The starting design was a 63-residue minibinder that lay against adenosylcobinamide kinase from Caryophanon, using two strands and a helix. All structures and binding outcomes described here were computed, not measured.

Target sequence: MIFISGGVRSGKSAFAETCAQSLAERYQQPLIYAATAVAFDEEMQQRIQRHQYDRATHQWQTIEVPYHLQPLYDVDGIILLECVTTWVSNILYKYPTTWHDYIEQFKKLCLHKKETLIIVSNELLHEVPSKYAETEQYRQILGKLHQWLVQESDAAYACTFGHIHQWKGAPTCKDFC

Starting binder: SDDDDSYYLYATVTVNFNGEDYQVTSRIESEDGEFSDEDREEVARLVLAQAFLFHLMLQQGDQ

A model of the two together, with the target as the first chain:
Amino acid sequence: MIFISGGVRSGKSAFAETCAQSLAERYQQPLIYAATAVAFDEEMQQRIQRHQYDRATHQWQTIEVPYHLQPLYDVDGIILLECVTTWVSNILYKYPTTWHDYIEQFKKLCLHKKETLIIVSNELLHEVPSKYAETEQYRQILGKLHQWLVQESDAAYACTFGHIHQWKGAPTCKDFC
Amino acid sequence: SDDDDSYYLYATVTVNFNGEDYQVTSRIESEDGEFSDEDREEVARLVLAQAFLFHLMLQQGDQ
């Protein structure tokens, strides 16, 4: 499993897509984009649709998994899940009393898919509205999940504007992936 | 050119968290393989900042 962290406009999506394409070529596997975004207004829906269109022109199959991850179990390919921070937010909002079961299902997926899975996380969530009164709970859950993702990953990266850093993995060469 | 013939200057620091060691690495790129003292200072600042941010991210799960 590869874990990639970065903020808005960090280049994390481009780096994650490059890593996925390299794995797909190596393993002769299709590319799967696991989209966690939920369209809650028209502007967000148009933004999601534009991203889906762009990926389709690069031969990506898109699977929408805003809540349940079971569709990812049944597919073969290199899976790029973008992003876990959005997904945890979705779960806490929709399933505030059963979120722990969803976290366990996520971990099981990661352990099942292993080297064919790339997980993307957004490092900055400071603009989460205060109506999510469990903001401290969200941070604790996400923090523990990030620890687990680093521990279980084969490689972990951070993307900043113009730079890619390795947190975990084999010694570097020309490209981290 | 950038077709995988780039040269890199690497800096690595060890981050220990709960008895686990992580090798945090940053790099900067050059087309001709020449690196100045300013470049060495830059990659050192990048890796130290990244090690600090990584340690903070790991600590978030313990709070």

The binder's second strand ran alongside a target strand, with a backbone hydrogen bond from Thr25 to target Gln166 and a hydrogen bond from Ser26 to target His165. Binder Val24, Phe54 and Met57 gathered around target Trp167, to which binder Gln50 made a hydrogen bond. Binder Tyr22 and Phe54 covered target Val150, while binder Phe17, Leu58 and Asp62 met target Gln147 on the same helix. At the edge, binder Tyr8 and Tyr10 reached the target's C-terminal tail.

Each trial made substitutions in the best design so far, the parent, and was compared with it.

## Trial 1: Arg27Tyr + Phe54Ser

Arg27Tyr + Phe54Ser ranked far worse than the parent, and the variant could not be placed reliably. Binder Arg27 had only grazed the target, whereas Phe54 had rested against target Val150 and Trp167. Serine is too small and polar to replace that ring, which makes it the likelier cause, although the two substitutions were not separated.

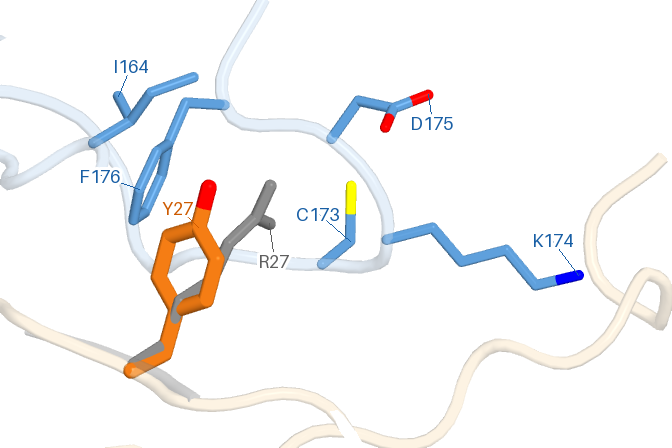
Arg27Tyr laid onto the parent's pose, with the old side chain in gray, the new one in orange, and target Ile164, Lys174, Asp175 and Phe176 in blue. Throughout, dashed lines are the polar contacts of just the one model drawn; the description keeps to bonds found in a majority of the models.

## Trial 2: Asp5Asn

Asp5Asn was predicted to be harmless but no improvement, so the parent stayed. Neither side chain at this binder loop position held a steady contact with the target, and the charge apparently mattered little.

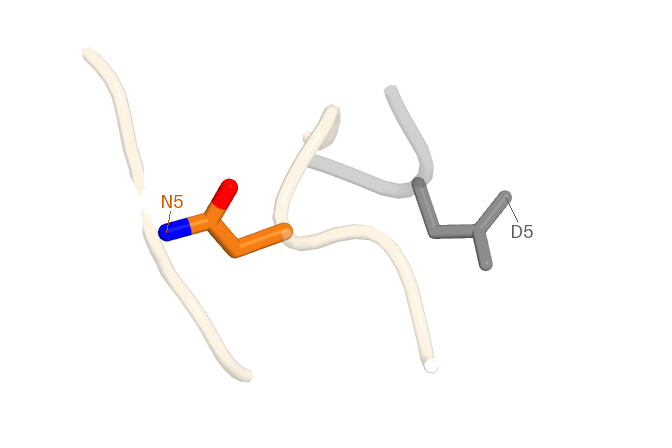
Asp5Asn, with the parent laid onto the new pose and no target residue near enough to draw.

## Trial 3: Phe54Trp

Phe54Trp was predicted to impair binding severely, leaving no dependable pose. The substitution kept an aromatic ring on the binder helix but enlarged it. The space against target Val150 and Trp167 probably suited a phenyl ring and had no room for an indole.

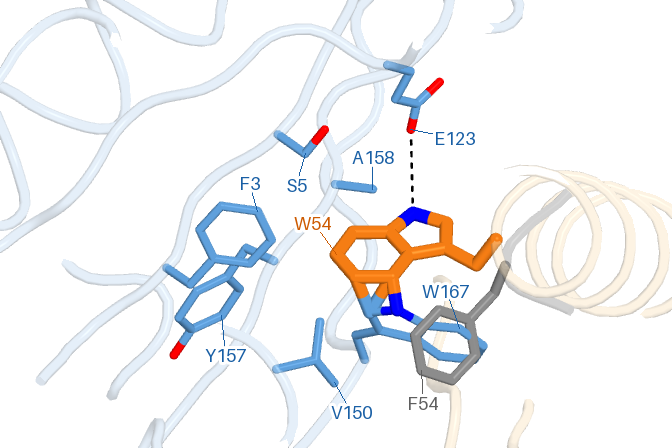
Phe54Trp among target Phe3, Val150, Ala158 and Trp167.

## Trial 4: Val24Trp + Ser26Trp

With Val24Trp + Ser26Trp, the design was expected to be a much weaker binder. In the parent's second strand, Val24 had touched target Trp167 and Ser26 had hydrogen-bonded to target His165; the variant had no clear placement. Two bulky rings on this face may have held the binder and target strands apart.

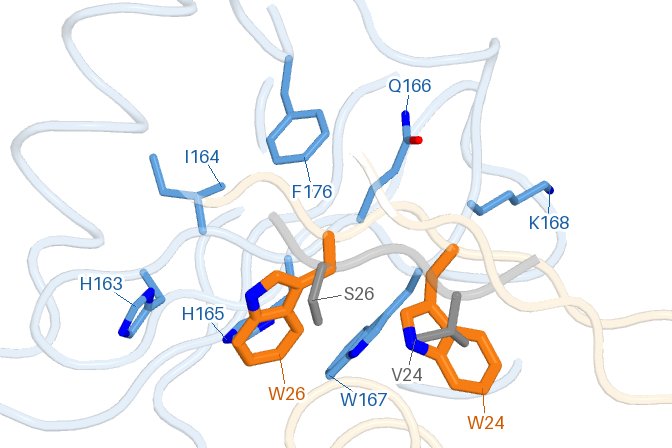
Val24Trp + Ser26Trp laid onto the parent's pose, beside target His163 through Lys168 and Phe176.

## Trial 5: Val24Met

Val24Met ranked far below the parent. The binder's valine had sat against target Trp167, and with methionine no convincing complex emerged. Hydrophobicity alone seemed insufficient: a short, branched side chain favors a strand, and it may also have fitted a space too shallow for a longer one.

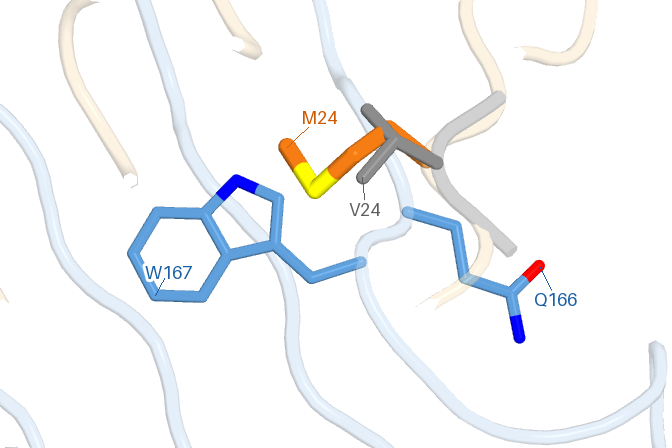
Val24Met next to target Gln166 and Trp167.

## Trial 6: Asp4Glu + Arg27Glu

Asp4Glu + Arg27Glu was expected to hurt badly, and the pose became uncertain. Binder Asp4 had brushed target Lys174, and binder Arg27 had lightly touched target His163, Ile164, Lys174 and Asp175. Reversing a charge near Asp175 could have introduced repulsion, but such faint contacts did not establish the cause.

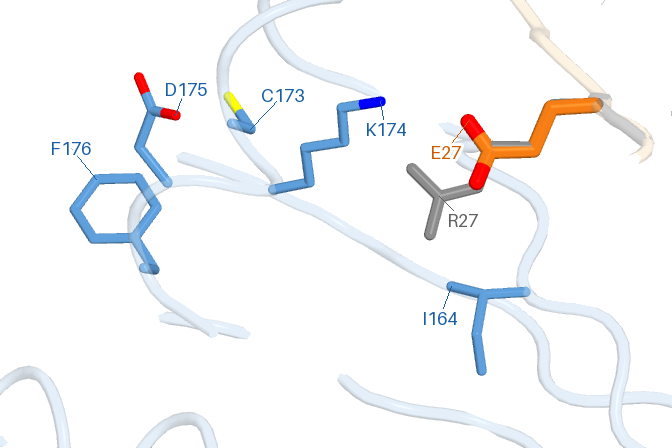
Arg27Glu near target Ile164, Lys174, Asp175 and Phe176.

## Trial 7: Asp4Gly

Asp4Gly ranked about level with the parent and was not kept. The binder loop lost its glancing contact with target Lys174. Elsewhere, binder Tyr10 gained packing against target Phe176, while binder Gln60 lost a hydrogen bond to the backbone of target Arg139. These changes were presumably minor or offset each other.

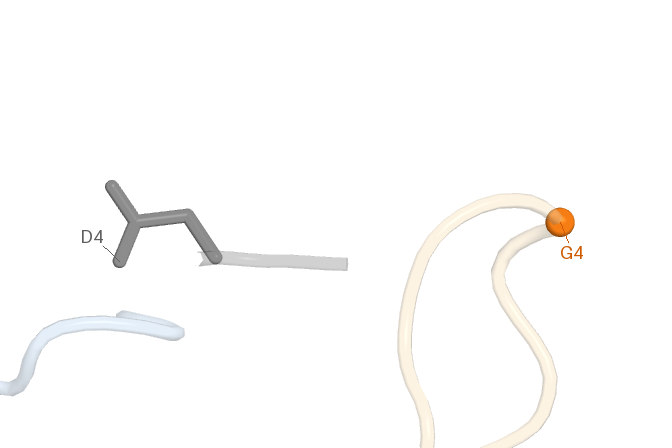
Asp4Gly, with the parent laid onto the new pose and no target residue within drawing range.

## Trial 8: Tyr10Trp + Gly61Tyr

Tyr10Trp + Gly61Tyr was predicted to be very harmful and gave no trustworthy pose. Binder Tyr10 had hydrogen-bonded to the backbone of target Cys173, and tryptophan lacks its hydroxyl. Gly61, late in the binder helix, had skimmed target Gly143, Lys144 and Gln147, where a ring might not fit. Either substitution could have been responsible.

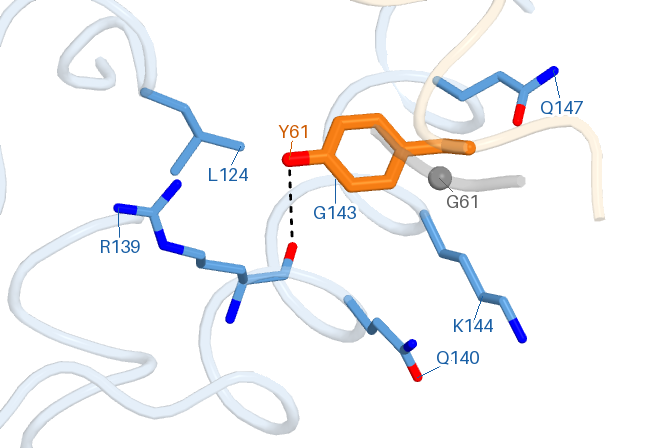
Gly61Tyr with target Gln140, Gly143, Lys144 and Gln147.

## Trial 9: Asp4Tyr

Asp4Tyr left predicted binding essentially unchanged, and the parent was retained. The binder's aspartate had just reached target Lys174, and tyrosine found no lasting partner. Since both glycine and tyrosine were tolerated, this loop position appeared to contribute little.

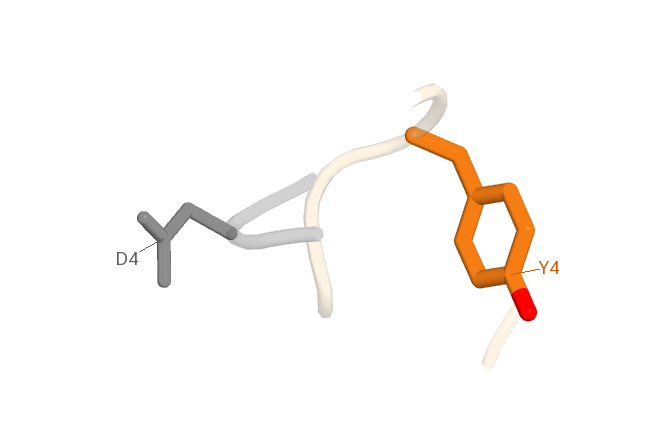
Asp4Tyr, with the parent laid onto the new pose and no target residue close enough to show.

## Trial 10: Leu53Gln

Leu53Gln was predicted to improve binding, and the variant became the parent. Leucine at this position in the binder helix had made no steady target contact, whereas glutamine settled against Leu125 in a target loop. Glutamine can pack with its methylene groups while leaving its amide in water, which may have suited the rim of the interface.

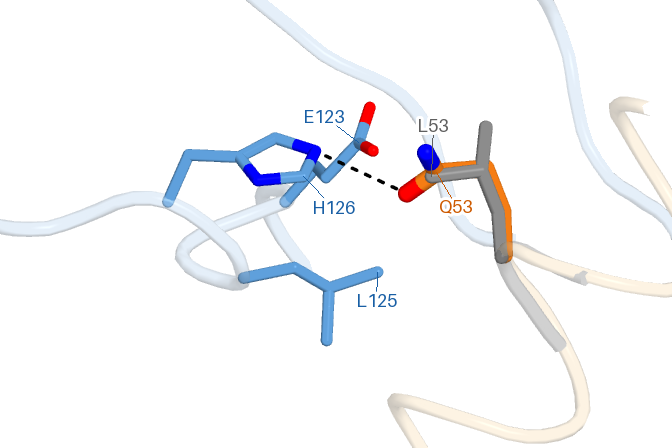
Leu53Gln beside target Glu123, Leu125 and His126.

## Trial 11: Tyr22Val + Met57Trp

Tyr22Val + Met57Trp ranked far worse than the new parent, with no reliable binding mode. Binder Tyr22 had lain against target Val150 and Lys168, and binder Met57 against target Leu125, His146 and Trp167. Valine may have fallen short of the first patch, and a rigid indole may have crowded the second; their effects could not be told apart.

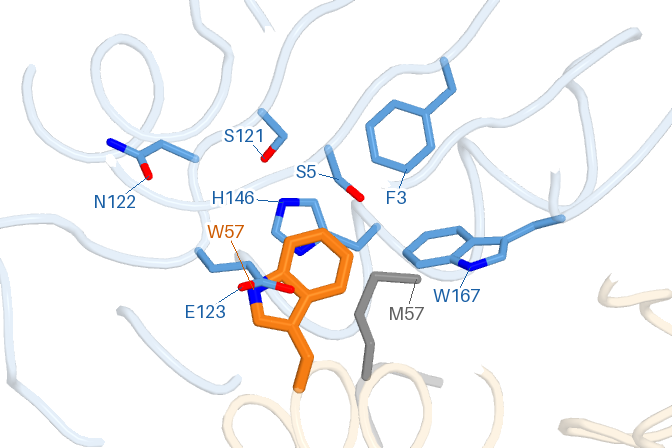
Met57Trp among target Phe3, Glu123, His146 and Trp167.

## Trial 12: Gly61Asp + Asp62His

A much weaker binder was expected from Gly61Asp + Asp62His, and its position on the target was unresolved. Binder Gly61 had lain close to target Gly143, Lys144 and Gln147, and binder Asp62 had hydrogen-bonded to that glutamine. Adding a charged side chain where the helices approached, disturbing the hydrogen bond, or both could account for the result.

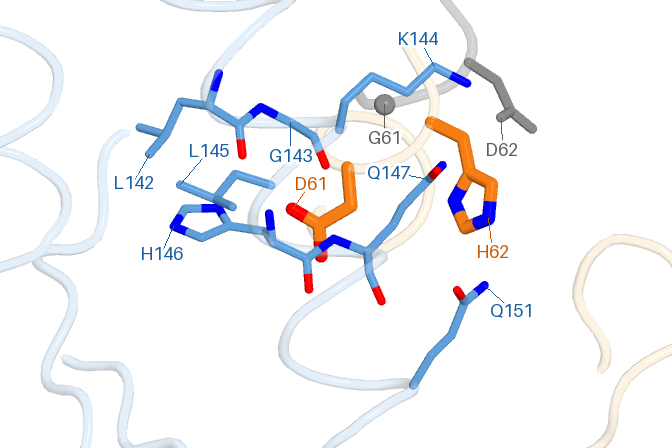
Gly61Asp + Asp62His laid onto the parent's pose, with target Gly143, Lys144, Gln147 and Gln151.

## Trial 13: Phe17His + Gln50Tyr

Phe17His + Gln50Tyr was predicted to impair binding greatly, and no pose was well defined. Binder Phe17 had only brushed target Gln147, while binder Gln50 had both packed against target His165 and hydrogen-bonded to target Trp167. Tyrosine probably could not reproduce that geometry, though the histidine may have contributed too.

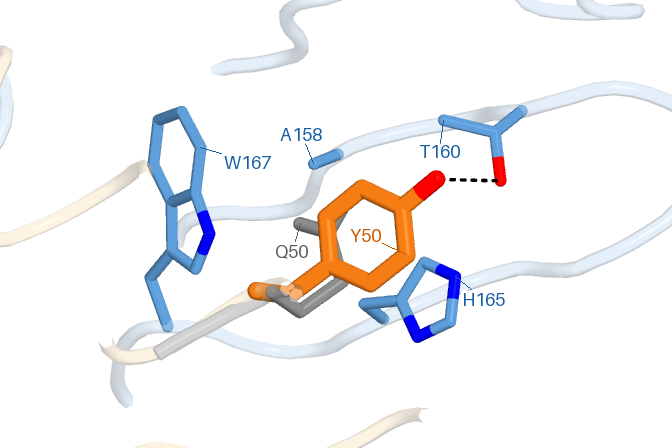
Gln50Tyr with target Ala158, Thr160, His165 and Trp167.

## Trial 14: Phe17Thr

Phe17Thr on its own ranked far worse. The ring, on the binder's first strand, had made slight contact with target Gln147, and threonine made none that persisted. That small loss hardly explained the outcome. Phenylalanine may instead have braced the binder's own helix against its strands.

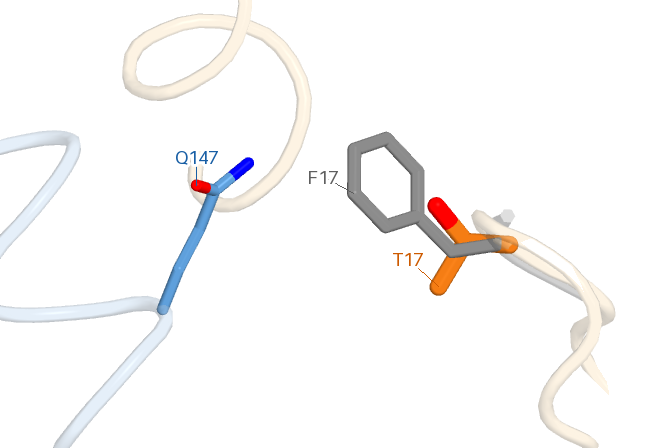
Phe17Thr near target Gln147.

## Trial 15: Val24Tyr + Phe54Gly

Val24Tyr + Phe54Gly was expected to hurt severely, and the binder could not be positioned with confidence. Both original residues had pressed against target Trp167, with Phe54 also covering target Val150. Glycine removes that ring and tends to loosen a helix, while tyrosine adds bulk where methionine had already fared poorly. Both plausibly contributed.

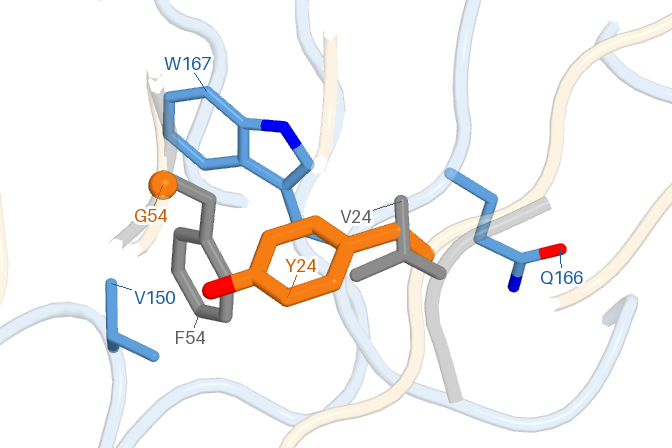
Val24Tyr + Phe54Gly laid onto the parent's pose, with target Val150, Gln166 and Trp167.

## Trial 16: Asn16Arg + Ala49Glu

Asn16Arg + Ala49Glu was predicted to be helpful, and both substitutions joined Leu53Gln in the parent. Neither binder position, 16 on the first strand or 49 on the helix, had a steady target contact before or after, so the contacts did not explain the gain. The added charges may have favored the binder's own fold or its longer-range electrostatics, but neither substitution could be credited alone.

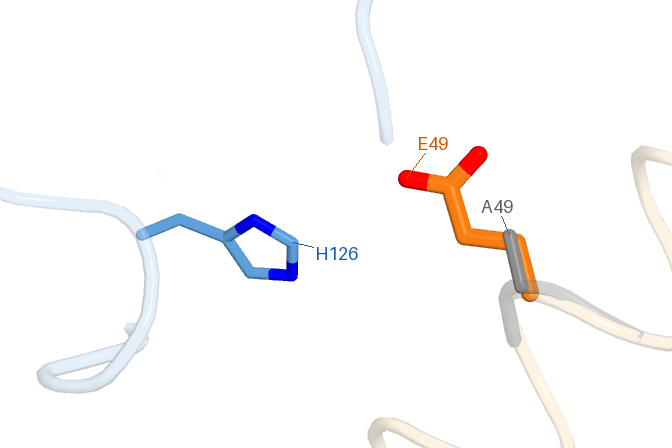
Ala49Glu with target His126.

## Trial 17: Ile28Ser + Leu56Glu

Ile28Ser + Leu56Glu made little difference to the ranking and was not carried forward. Binder Ile28 had grazed target His163, and binder Leu56 had grazed target Leu125. Neither polar replacement kept a steady contact, suggesting that these light touches were dispensable.

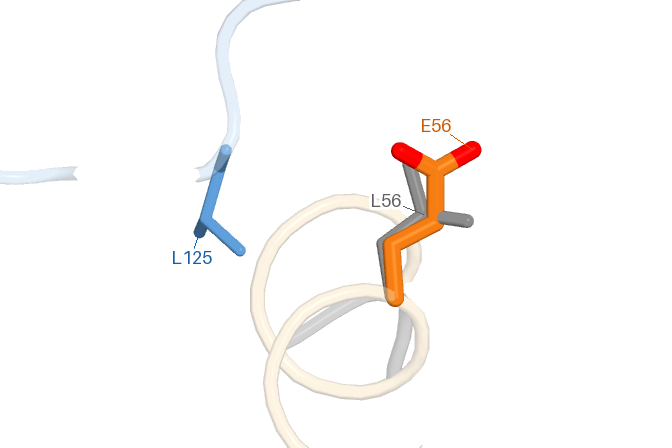
Leu56Glu near target Leu125.

## Trial 18: Leu56Met

Leu56Met was expected neither to help nor to hurt, so the parent stood. Methionine gave up the leucine's marginal contact with target Leu125. Together with the glutamate result, this suggested that the target asked little of this position on the binder helix.

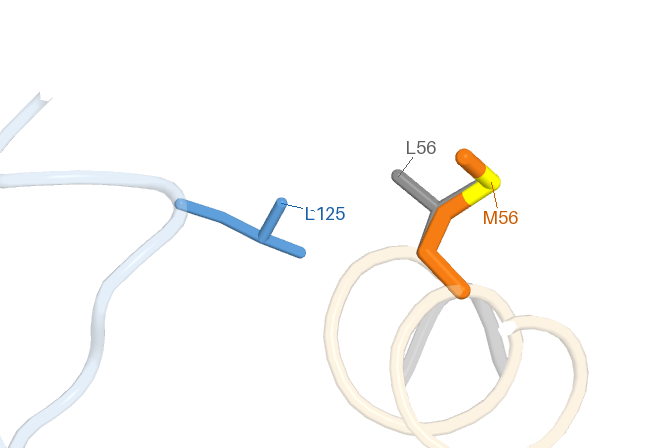
Leu56Met near target Leu125.

## Trial 19: Gly61Gln

Gly61Gln was predicted to be strongly harmful. The binder's glycine had lightly touched target Gly143, Lys144 and Gln147; glutamine held no steady contact, and neighboring binder Asp62 lost its hydrogen bond to target Gln147. A side chain here probably pushed the end of the helix away, an interpretation that also fitted the paired trials containing tyrosine or aspartate at this position.

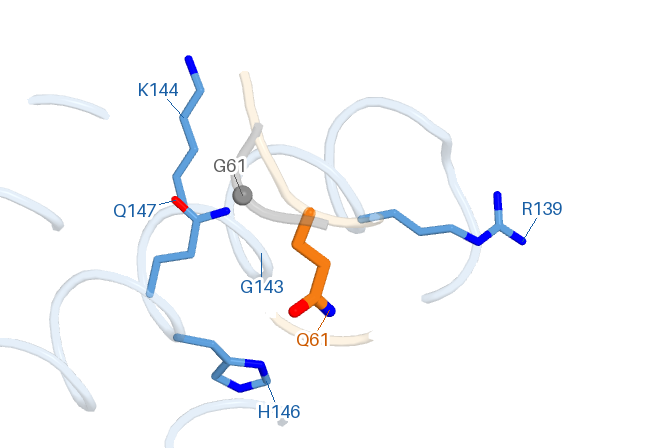
Gly61Gln with target Arg139, Gly143, Lys144, His146 and Gln147.

## The resulting design and the target's preferences

The best design came from trial 16 and carried Asn16Arg + Ala49Glu + Leu53Gln. It ranked far better than the start, and its interface was predicted with confidence. The central contacts persisted, with binder Leu46 also packed against target His163 and His165, and binder Arg27 against target Phe176.

Final binder: SDDDDSYYLYATVTVRFNGEDYQVTSRIESEDGEFSDEDREEVARLVLEQAFQFHLMLQQGDQ

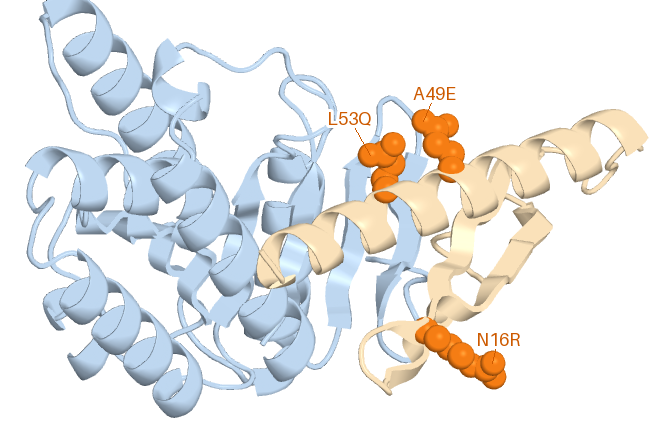
The whole final complex, with the target in pale blue, the binder in pale orange and the side chains that differ from the start as orange spheres.

The predictions favored a closely fitted hydrophobic patch around target Trp167 and Val150. On the binder, that meant a small branched valine at 24 and a phenyl ring at 54, both supported by single substitutions. An aromatic residue at 22, a flexible methionine at 57 and a hydrogen-bonding glutamine at 50 completed the patch, although these were changed only in pairs. Beside it, the favored designs kept the backbone pairing of binder Thr25 with target Gln166 and a small polar Ser26 next to target His165. Toward target Gln147, they kept binder Phe17, Leu58 and the hydrogen-bonding Asp62, with glycine at 61 where the helices came close.

The predictions argued against extra bulk at binder positions 24, 54 and 61, against losing the ring at 17 and, less certainly, against shrinking 54 or placing an acid at 27. Binder positions 4, 5, 28 and 56 tolerated the substitutions tried without benefit. The predicted gains came from polar or charged residues outside the central patch: glutamine at 53 beside target Leu125, and arginine at 16 together with glutamate at 49.